Q: The target is a transcription elongation factor NusA-like protein from the Asgard group: MKLPICVIDAQTNTLCRKCKQLYREGKISDIDIEISKIIIDASKSSKDLKGISFYSSYELSDVVMVITRKQDVALLSSPEIVDKIKQNTQKEVRFLEKTNNPKKLVESLLDPVPIVNVTTLYLPPFSDKEYKIEIEKKFKGKLPIPEEIIVQTITSVLDTEAYIEFV

The starting antibody Fv, numbered sequentially along each chain, is: VH: QVQLQQSGAELVRPGTSVKVSCKASGYNIEDSELEWIKQRPGQGLEWIGVIDPEDGDTNYNEKFRVKATLTADKSSSTAYMQLSSLTSDDSAVYFCARFPVLYWGQGTLVTVSA VL: DIVMTQAAPSVPVTPGESVSISCRSSKSLDDTPLGNGIFWFLQRPGQSPQVLIYRASDRASGVPDRFSGSGSGTAFTLRISRVEAEDVGVYYCMQNYDDDDTFGSGTRLEIK

Structure prediction before any mutation:
């Protein structure tokens, strides 16, 4: 089992010093810790969960994004886990495959709406990275999730600014 | 089952050093931090510090930063605490415990006697 | 520096009765993911400390349900129902809220 905190920390509901430091640095979050504890509790009655990988999570304005492996989505989508996340956050839960590829991430968010292109921009003077996401104008207002949530997801997951442009 | 087996009692002279061992079994020593605790005769518990056996990283109570040195040997599943420049104030039972102090060793009595 | 205070150095009890042991922290330990990390230990004569309660109220494996923990903020309590002879020893609280663990001074439970 892989978690964004140490397994022993989730089992004992107590962060070790390294995980405390990651928390102070903002590299793990309250929602990462909460979901890790939920998974550990669920694994007491489901040994299939002992092999899963939970990498990170992001609590956005109306959704909690959970980053995992594609093959782990079915196990993590169980009512025992999802209902507890919903109860604790009052938000919907969505699973995403871990990726560093901005196009793959955006494709997973927008499916079945196609993407025209995702362009990496390097902005002067420091070559700061930014993603431009191009979607056909005919899909404006027809996205499966709000534009705001798409941008929040990309910014949070890839730690990179992004914007949508309808073309 | 998790066990922490500590080395035997030590009788040492002031100004010398001593090294106490803590052998872990029943789990992979790399999976959890090991903590060290001091207890003087008839007195309470005092935290010395912690080591991560995976990479040797340590954090000490400032009171013990010069007195104690924590190390670990992953291949033998053993953590060590060295106490330097011993005085009578160092006479105590020393425990190792697995983070977050749920499993304790049996303790090692160190007696510093002129 | 979080100071843990156990004001009673000893508490007498009659076997079969209930007892409460108090612990106070110098800082509120409420409601953060860094921990309401209050632990309770029993050290029997000549033995290592044994964990009874972690996270203020969670019983450690194998600990009888006559041991219970409660409290929040700066005030915490260990309750022992129907005290038995094997419960004799010194009870310590400990916080794991910050980077350093800090123990209370201990409360000795004495039969009679």
């Amino acid at each position: 089992m892989k978690l964004p905190i140490c397994v022993i920390d989730a089992q004992t509901n107590t962060l070790c010093r390294k995980c405390k430091q990651l928390y102070r640095e903002g590299k793990i979050s309250d929602i990462d810790i909460e979901i890790s504890k939920i998974i550990i509790d669920a694994s007491k009655s489901s040994k299939d969960l002992k092999g899963i990988s939970f990498y990170s999570s992001y609590e956005l304005s109306d959704v909690v994004m959970v980053i995992t492996r594609k093959q782990d989505v079915a196990l993590l989508s169980s009512p025992e886990i999802v209902d507890k996340i919903k109860q604790n956050t009052q938000k919907e839960v969505r699973f995403l495959e871990k990726t560093n590829n901005p196009k793959k991430l955006v494709e997973s968010l927008l499916d079945p709406v196609p993407i025209v292109n995702v362009t990496t921009l390097y902005l002067p003077p420091f070559s700061d990275k930014e993603y431009k996401i191009e979607i056909e104008k005919k899909f404006k207002g027809k996205l499966p999730i709000p534009e705001e949530i798409i941008v929040q997801t990309i910014t949070s997951v890839l730690d990179t600014e992004a914007y949508i442009e309808f073309v | 089952q998790v066990q922490l087996q500590q080395s035997g009692a030590e009788l040492v002279r002031p100004g010398t050093s001593v090294k106490v061992s803590c052998k872990a079994s029943g789990y992979n020593i790399e999976d959890s931090e090991l903590e060290w605790i001091k207890q003087r005769p008839g007195q309470g518990l005092e935290w010395i510090g912690v080591i991560d056996p995976e990479d040797g990283d340590t954090n000490y109570n400032e009171k013990f930063r010069v007195k104690a040195t924590l190390t670990a040997d992953k291949s033998s599943s053993t953590a060590y605490m060295q106490l330097s420049s011993l005085t009578s104030d160092d006479s105590a039972v020393y425990f190792c415990a697995r983070f977050p102090v749920l499993y304790w060793g049996q303790g090692t009595l160190v007696t510093v006697s002129a | 520096d979080i100071v843990m205070t156990q004001a009673a150095p000893s508490v007498p009890v009659t076997p079969g009765e209930s007892v409460s042991i108090s612990c106070r922290s110098s800082k509120s330990l409420d409601d953060t993911p860094l921990g309401n990390g209050i632990f309770w230990f029993l050290q029997r004569p000549g033995q290592s400390p044994q964990v009874l309660i972690y996270r203020a109220s969670d019983r450690a494996s194998g600990v009888p349900d006559r041991f219970s923990g409660s409290g929040s903020g700066t005030a915490f309590t260990l309750r022992i129902s129907r005290v038995e002879a094997e419960d004799v020893g010194v009870y310590y609280c400990m916080q794991n809220y910050d980077d350093d663990d800090t123990f209370g001074s201990g409360t000795r439970l004495e039969i009679k």

A: All structures and binding effects here are computed rather than measured, and may be mistaken.

Q: Take E to G at position H:33 and P to V at H:100 (H: is the heavy chain, L: the light, and target residues have no prefix). The glutamate forms a salt bridge with R17, and the proline rests on T12 and T14. What happens?

A: Predicted affinity decreases sharply, and the complex cannot be modelled reliably. Losing a charge partner and a rigid loop residue could both matter.

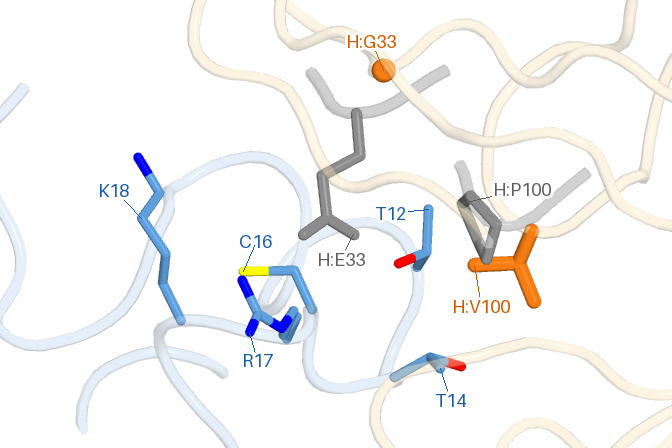
The swaps at H:33 and H:100 near T12, T14 and R17, with old side chains gray, new ones orange and target residues blue. Each close-up shows one of several predicted models, with close polar atoms joined by dashes; some don't hold up in repeat predictions, and the text doesn't count them.

Q: What about D to Y at H:52 with F to Q at H:99? H:D52 pairs with K18, and H:F99 lies against T14, L15 and C16.

A: Predicted binding is weaker, with the pose uncertain. Tyrosine lacks the negative charge, and glutamine probably replaces a hydrophobic ring poorly.

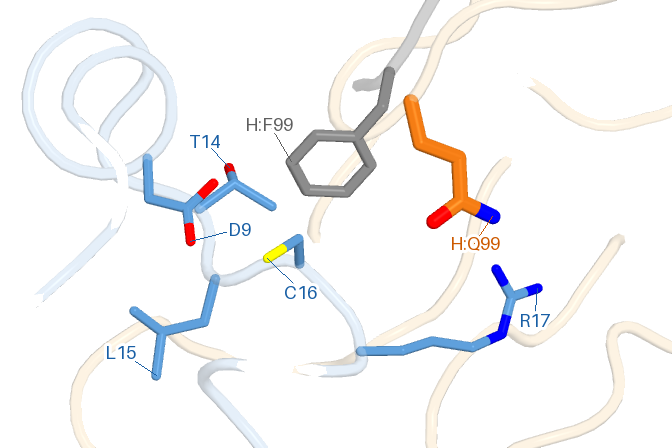
F to Q at H:99, beside T14, L15 and C16.

Q: And D to Y at H:57, which grazes K18, plus P to G at L:33, which sits on Y23?

A: The pair is predicted to be harmful, and no dependable pose emerges. Glycine may loosen CDR-L1 and give up the packing on Y23.

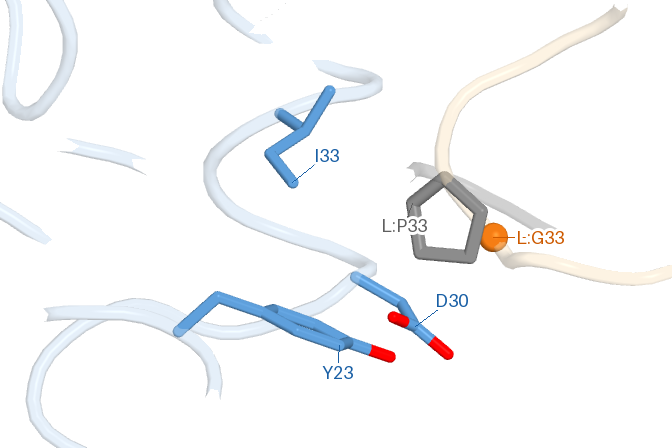
P to G at L:33 near Y23, with the mutant laid onto the earlier design's pose.

Q: Suppose D goes to E at H:31, which brushes I8, and D to S at H:55, which salt-bridges K18.

A: Predicted affinity increases, making this the running best. H:E31 still only brushes I8 and H:S55 has no lasting contact, but H:E33 gains packing on C16 and R17 and a hydrogen bond to R17's backbone. Perhaps thinning the acidic cluster in CDR-H2 lets the binder settle closer.

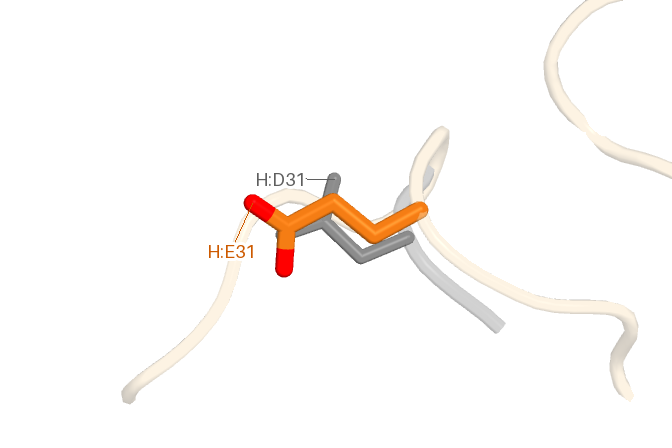
D to E at H:31, with no target residue close enough to draw.

Q: From there, how about S to W at H:32, at the fringe of I8, and F to L at H:99, on T14, L15 and C16?

A: Predicted binding is much weaker, with no trustworthy pose. Tryptophan may crowd the site, or leucine may underfill the ring's space.

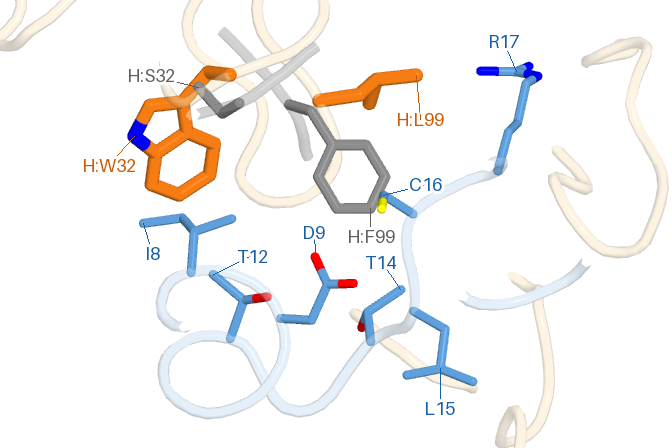
The swaps at H:32 and H:99, with I8, T14, L15 and C16.

Q: Consider E to M at H:54, N to W at H:59, P to E at H:100 and R to Q at L:55. In order, the old residues salt-bridge K18, skim R17, pack on T12 and T14, and hydrogen-bond to N13's backbone.

A: Predicted affinity decreases. H:W59 packs on R17, H:E100 hydrogen-bonds to T12, and L:Q55 bonds to both N13 and T14. But one K18 salt bridge disappears and H:E100 sits near the like-charged D9, which plausibly outweighs those gains.

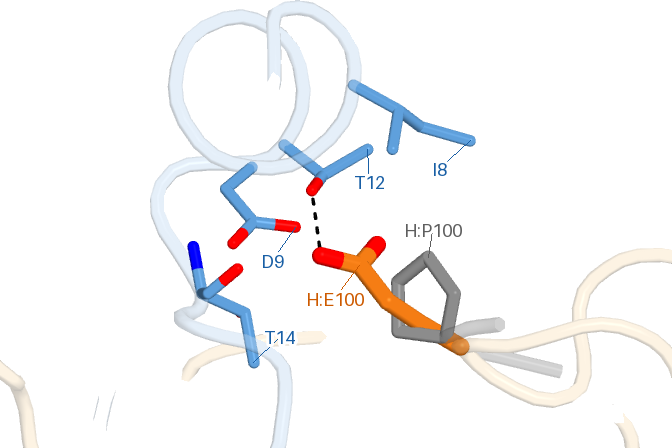
P to E at H:100, near D9, T12 and T14.

Q: What of F to Y at H:99, over T14, L15 and C16, with P to M at L:33, against Y23 and D30?

A: This is predicted to be very harmful, and the binder's placement is unclear. The patch may have no room for a hydroxyl, though the methionine could also be responsible.

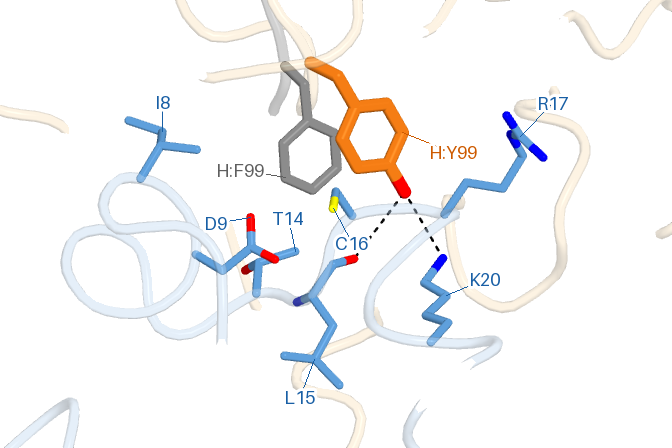
F to Y at H:99, beside T14, L15 and C16.

Q: How does Y to R at L:54 fare alongside D to Q at L:101? The tyrosine covers T12, and the aspartate pairs with R17.

A: Predicted binding weakens. L:R54 hardly reaches T12 and L:Q101 loses its hold on R17. The H:E35 bridge to R17 and H:L102's packing on T12 also vanish, suggesting both sites loosen.

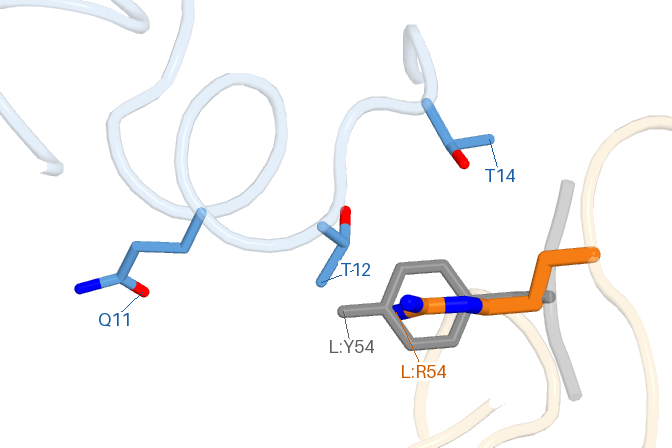
Y to R at L:54, near Q11, T12 and T14.

Q: Now take Y to D at L:54, Y to F at L:97, D to Y at L:99 and D to G at L:101. L:Y54 packs on T12, L:Y97's backbone bonds to K20, L:D99 engages R17 and R24, and L:D101 salt-bridges R17.

A: Predicted affinity decreases steeply, leaving the pose unresolved. Removing two arginine partners along with the ring on T12 may be too much at once.

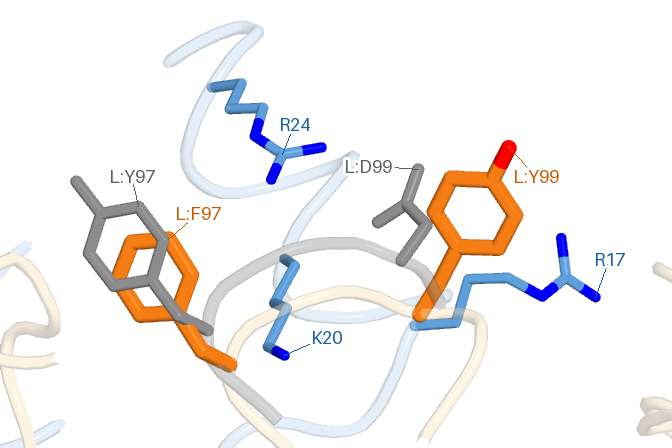
The swaps at L:97 and L:99, with R17, K20 and R24.

Q: What if E returns to D at H:31 and S to D at H:55, with L to F at H:102 and I to L at L:38? H:E31 grazes I8, H:L102 packs on T12, and the others touch nothing consistently.

A: Predicted binding is far weaker, without a credible pose. The reversions undo the earlier gain, but the contacts don't explain so large a drop.

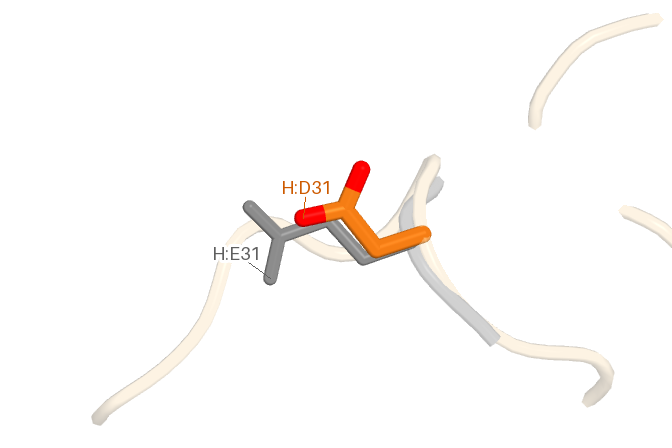
E to D at H:31, with no target residue within drawing range.

Q: And E to K at H:31, next to I8, with D to K at L:99, which bonds to R17 and salt-bridges R24?

A: These swaps are predicted to be harmful. H:K31 still skims I8. L:K99 keeps its backbone bond to R17 but loses the R24 bridge, and a positive charge probably sits badly among arginines.

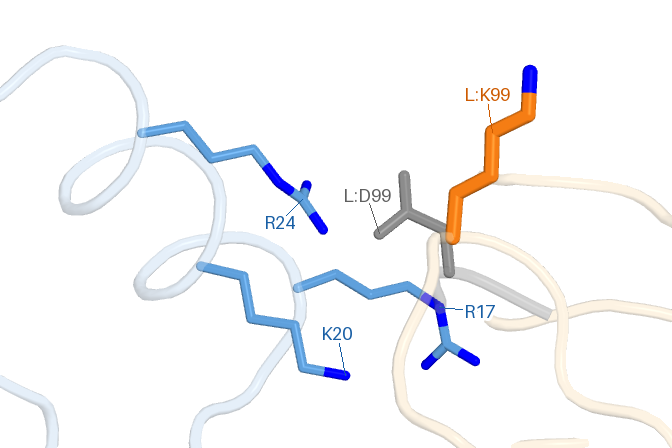
D to K at L:99, near R17, K20 and R24.

Q: Consider L to F at H:102, P to I at L:33, D to P at L:100 and D to N at L:101. Respectively, these pack on T12, pack on Y23 and D30, graze R17 and salt-bridge R17.

A: Predicted affinity is essentially unchanged, so the running best stays. L:I33 adds packing on the target's I33, while H:F102 only skims T12. R17 loses its bridges to L:D101 and H:E33, but L:D99 pairs with it and L:D98 with R24, apparently compensating.

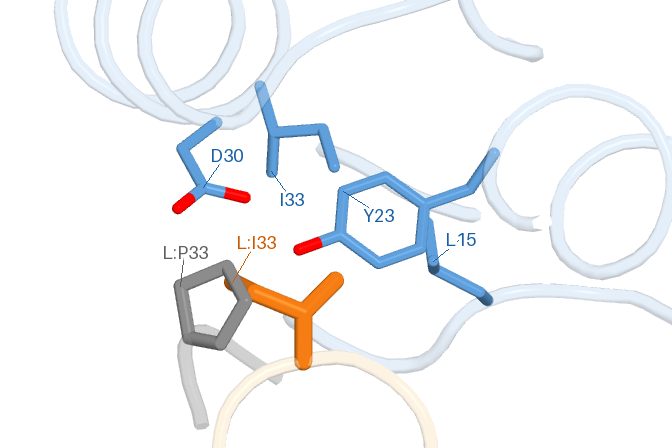
P to I at L:33, beside Y23, D30 and I33.

Q: What about T to A at H:58, V to F at H:101, D to L at L:31 and L to V at L:34? Only L:L34 has a steady contact, with L15.

A: Predicted binding is stronger, and this mutant becomes the running best. L:V34 packs on K20 and Y23 and bonds to K20 through its backbone, while L:N36 gains contacts with T14 and L15. The other three stay off the target. CDR-L1 may seat better, though no single swap can be credited.

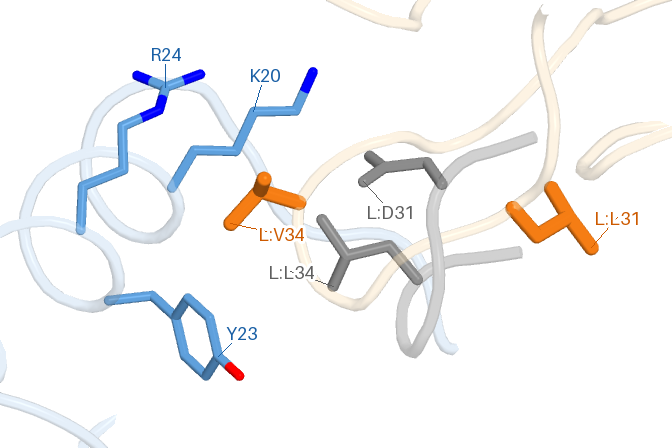
The swaps at L:31 and L:34 near K20, Y23 and R24, with the old binder laid onto the new pose.

Q: On that design, take L to F at H:102, now barely reaching T12, and D to L at L:99, which lies on R17 and salt-bridges R24.

A: The pair is predicted to be helpful and is carried forward. H:F102 packs on T12. L:L99 bonds to R17 through its backbone and nestles against R17, K20, Q21 and R24, whose long side chains offer hydrophobic surface that may repay the lost bridge. L:V34 shifts toward N13 and L15.

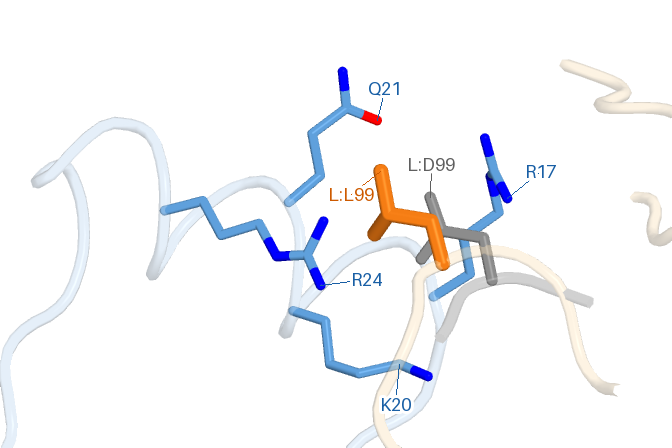
D to L at L:99, among R17, K20, Q21 and R24.

Q: And P to R at L:33, V to H at L:34, Y to I at L:54 and L to K at L:99? L:P33 packs on Y23 and I33, L:V34 on N13 through L15, and L:L99 on R17, K20, Q21 and R24; L:Y54 skims T12 and T14.

A: Predicted affinity decreases. L:R33 salt-bridges D30 and L:H34 hydrogen-bonds to it, while L:I54 just grazes T12. L:K99 scarcely meets R17, and losing leucine's broad packing probably costs more than D30 returns.

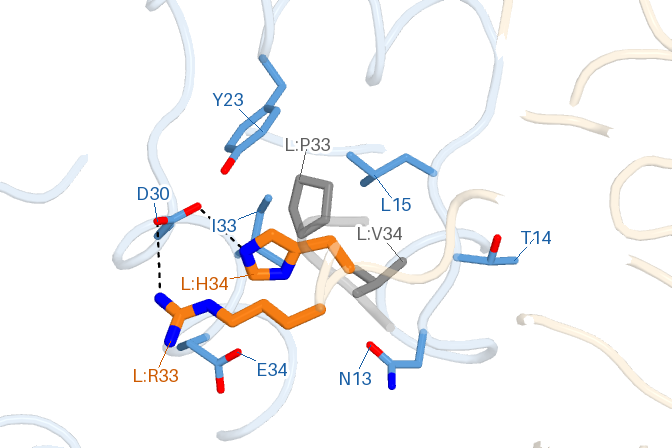
The swaps at L:33 and L:34, with Y23, D30 and I33.

Q: Which design comes out best?

A: The mutant that introduces L:L99 together with H:F102, whose predicted binding is far stronger than the start's: VH: QVQLQQSGAELVRPGTSVKVSCKASGYNIEESELEWIKQRPGQGLEWIGVIDPESGDANYNEKFRVKATLTADKSSSTAYMQLSSLTSDDSAVYFCARFPFFYWGQGTLVTVSA VL: DIVMTQAAPSVPVTPGESVSISCRSSKSLDLTPVGNGIFWFLQRPGQSPQVLIYRASDRASGVPDRFSGSGSGTAFTLRISRVEAEDVGVYYCMQNYDLDDTFGSGTRLEIK

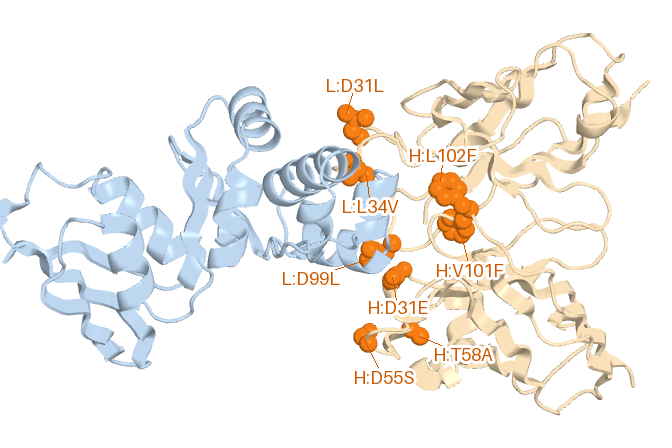
The final complex, with the target pale blue, the binder pale orange and side chains that differ from the start as orange spheres.

Q: What does this target want from a binder?

A: The predictions favor acids facing its basic residues: H:D52 and H:E54 at K18, L:D100 at R17 and L:D98 at R24, with H:E33 bonding to the backbone of R17 and K18. Not every acid is needed, since serine serves at H:55 and leucine at L:99.

They also favor hydrophobic cover from T12 to C16, through H:F99, H:P100, H:F102 and L:V34. L:R55 holds N13's backbone, and proline or isoleucine suits L:33 against Y23.

They disfavor lysine at L:99, an acid at H:100 near D9, and replacing H:F99, even with tyrosine. Every swap came with others, so these preferences remain inferences.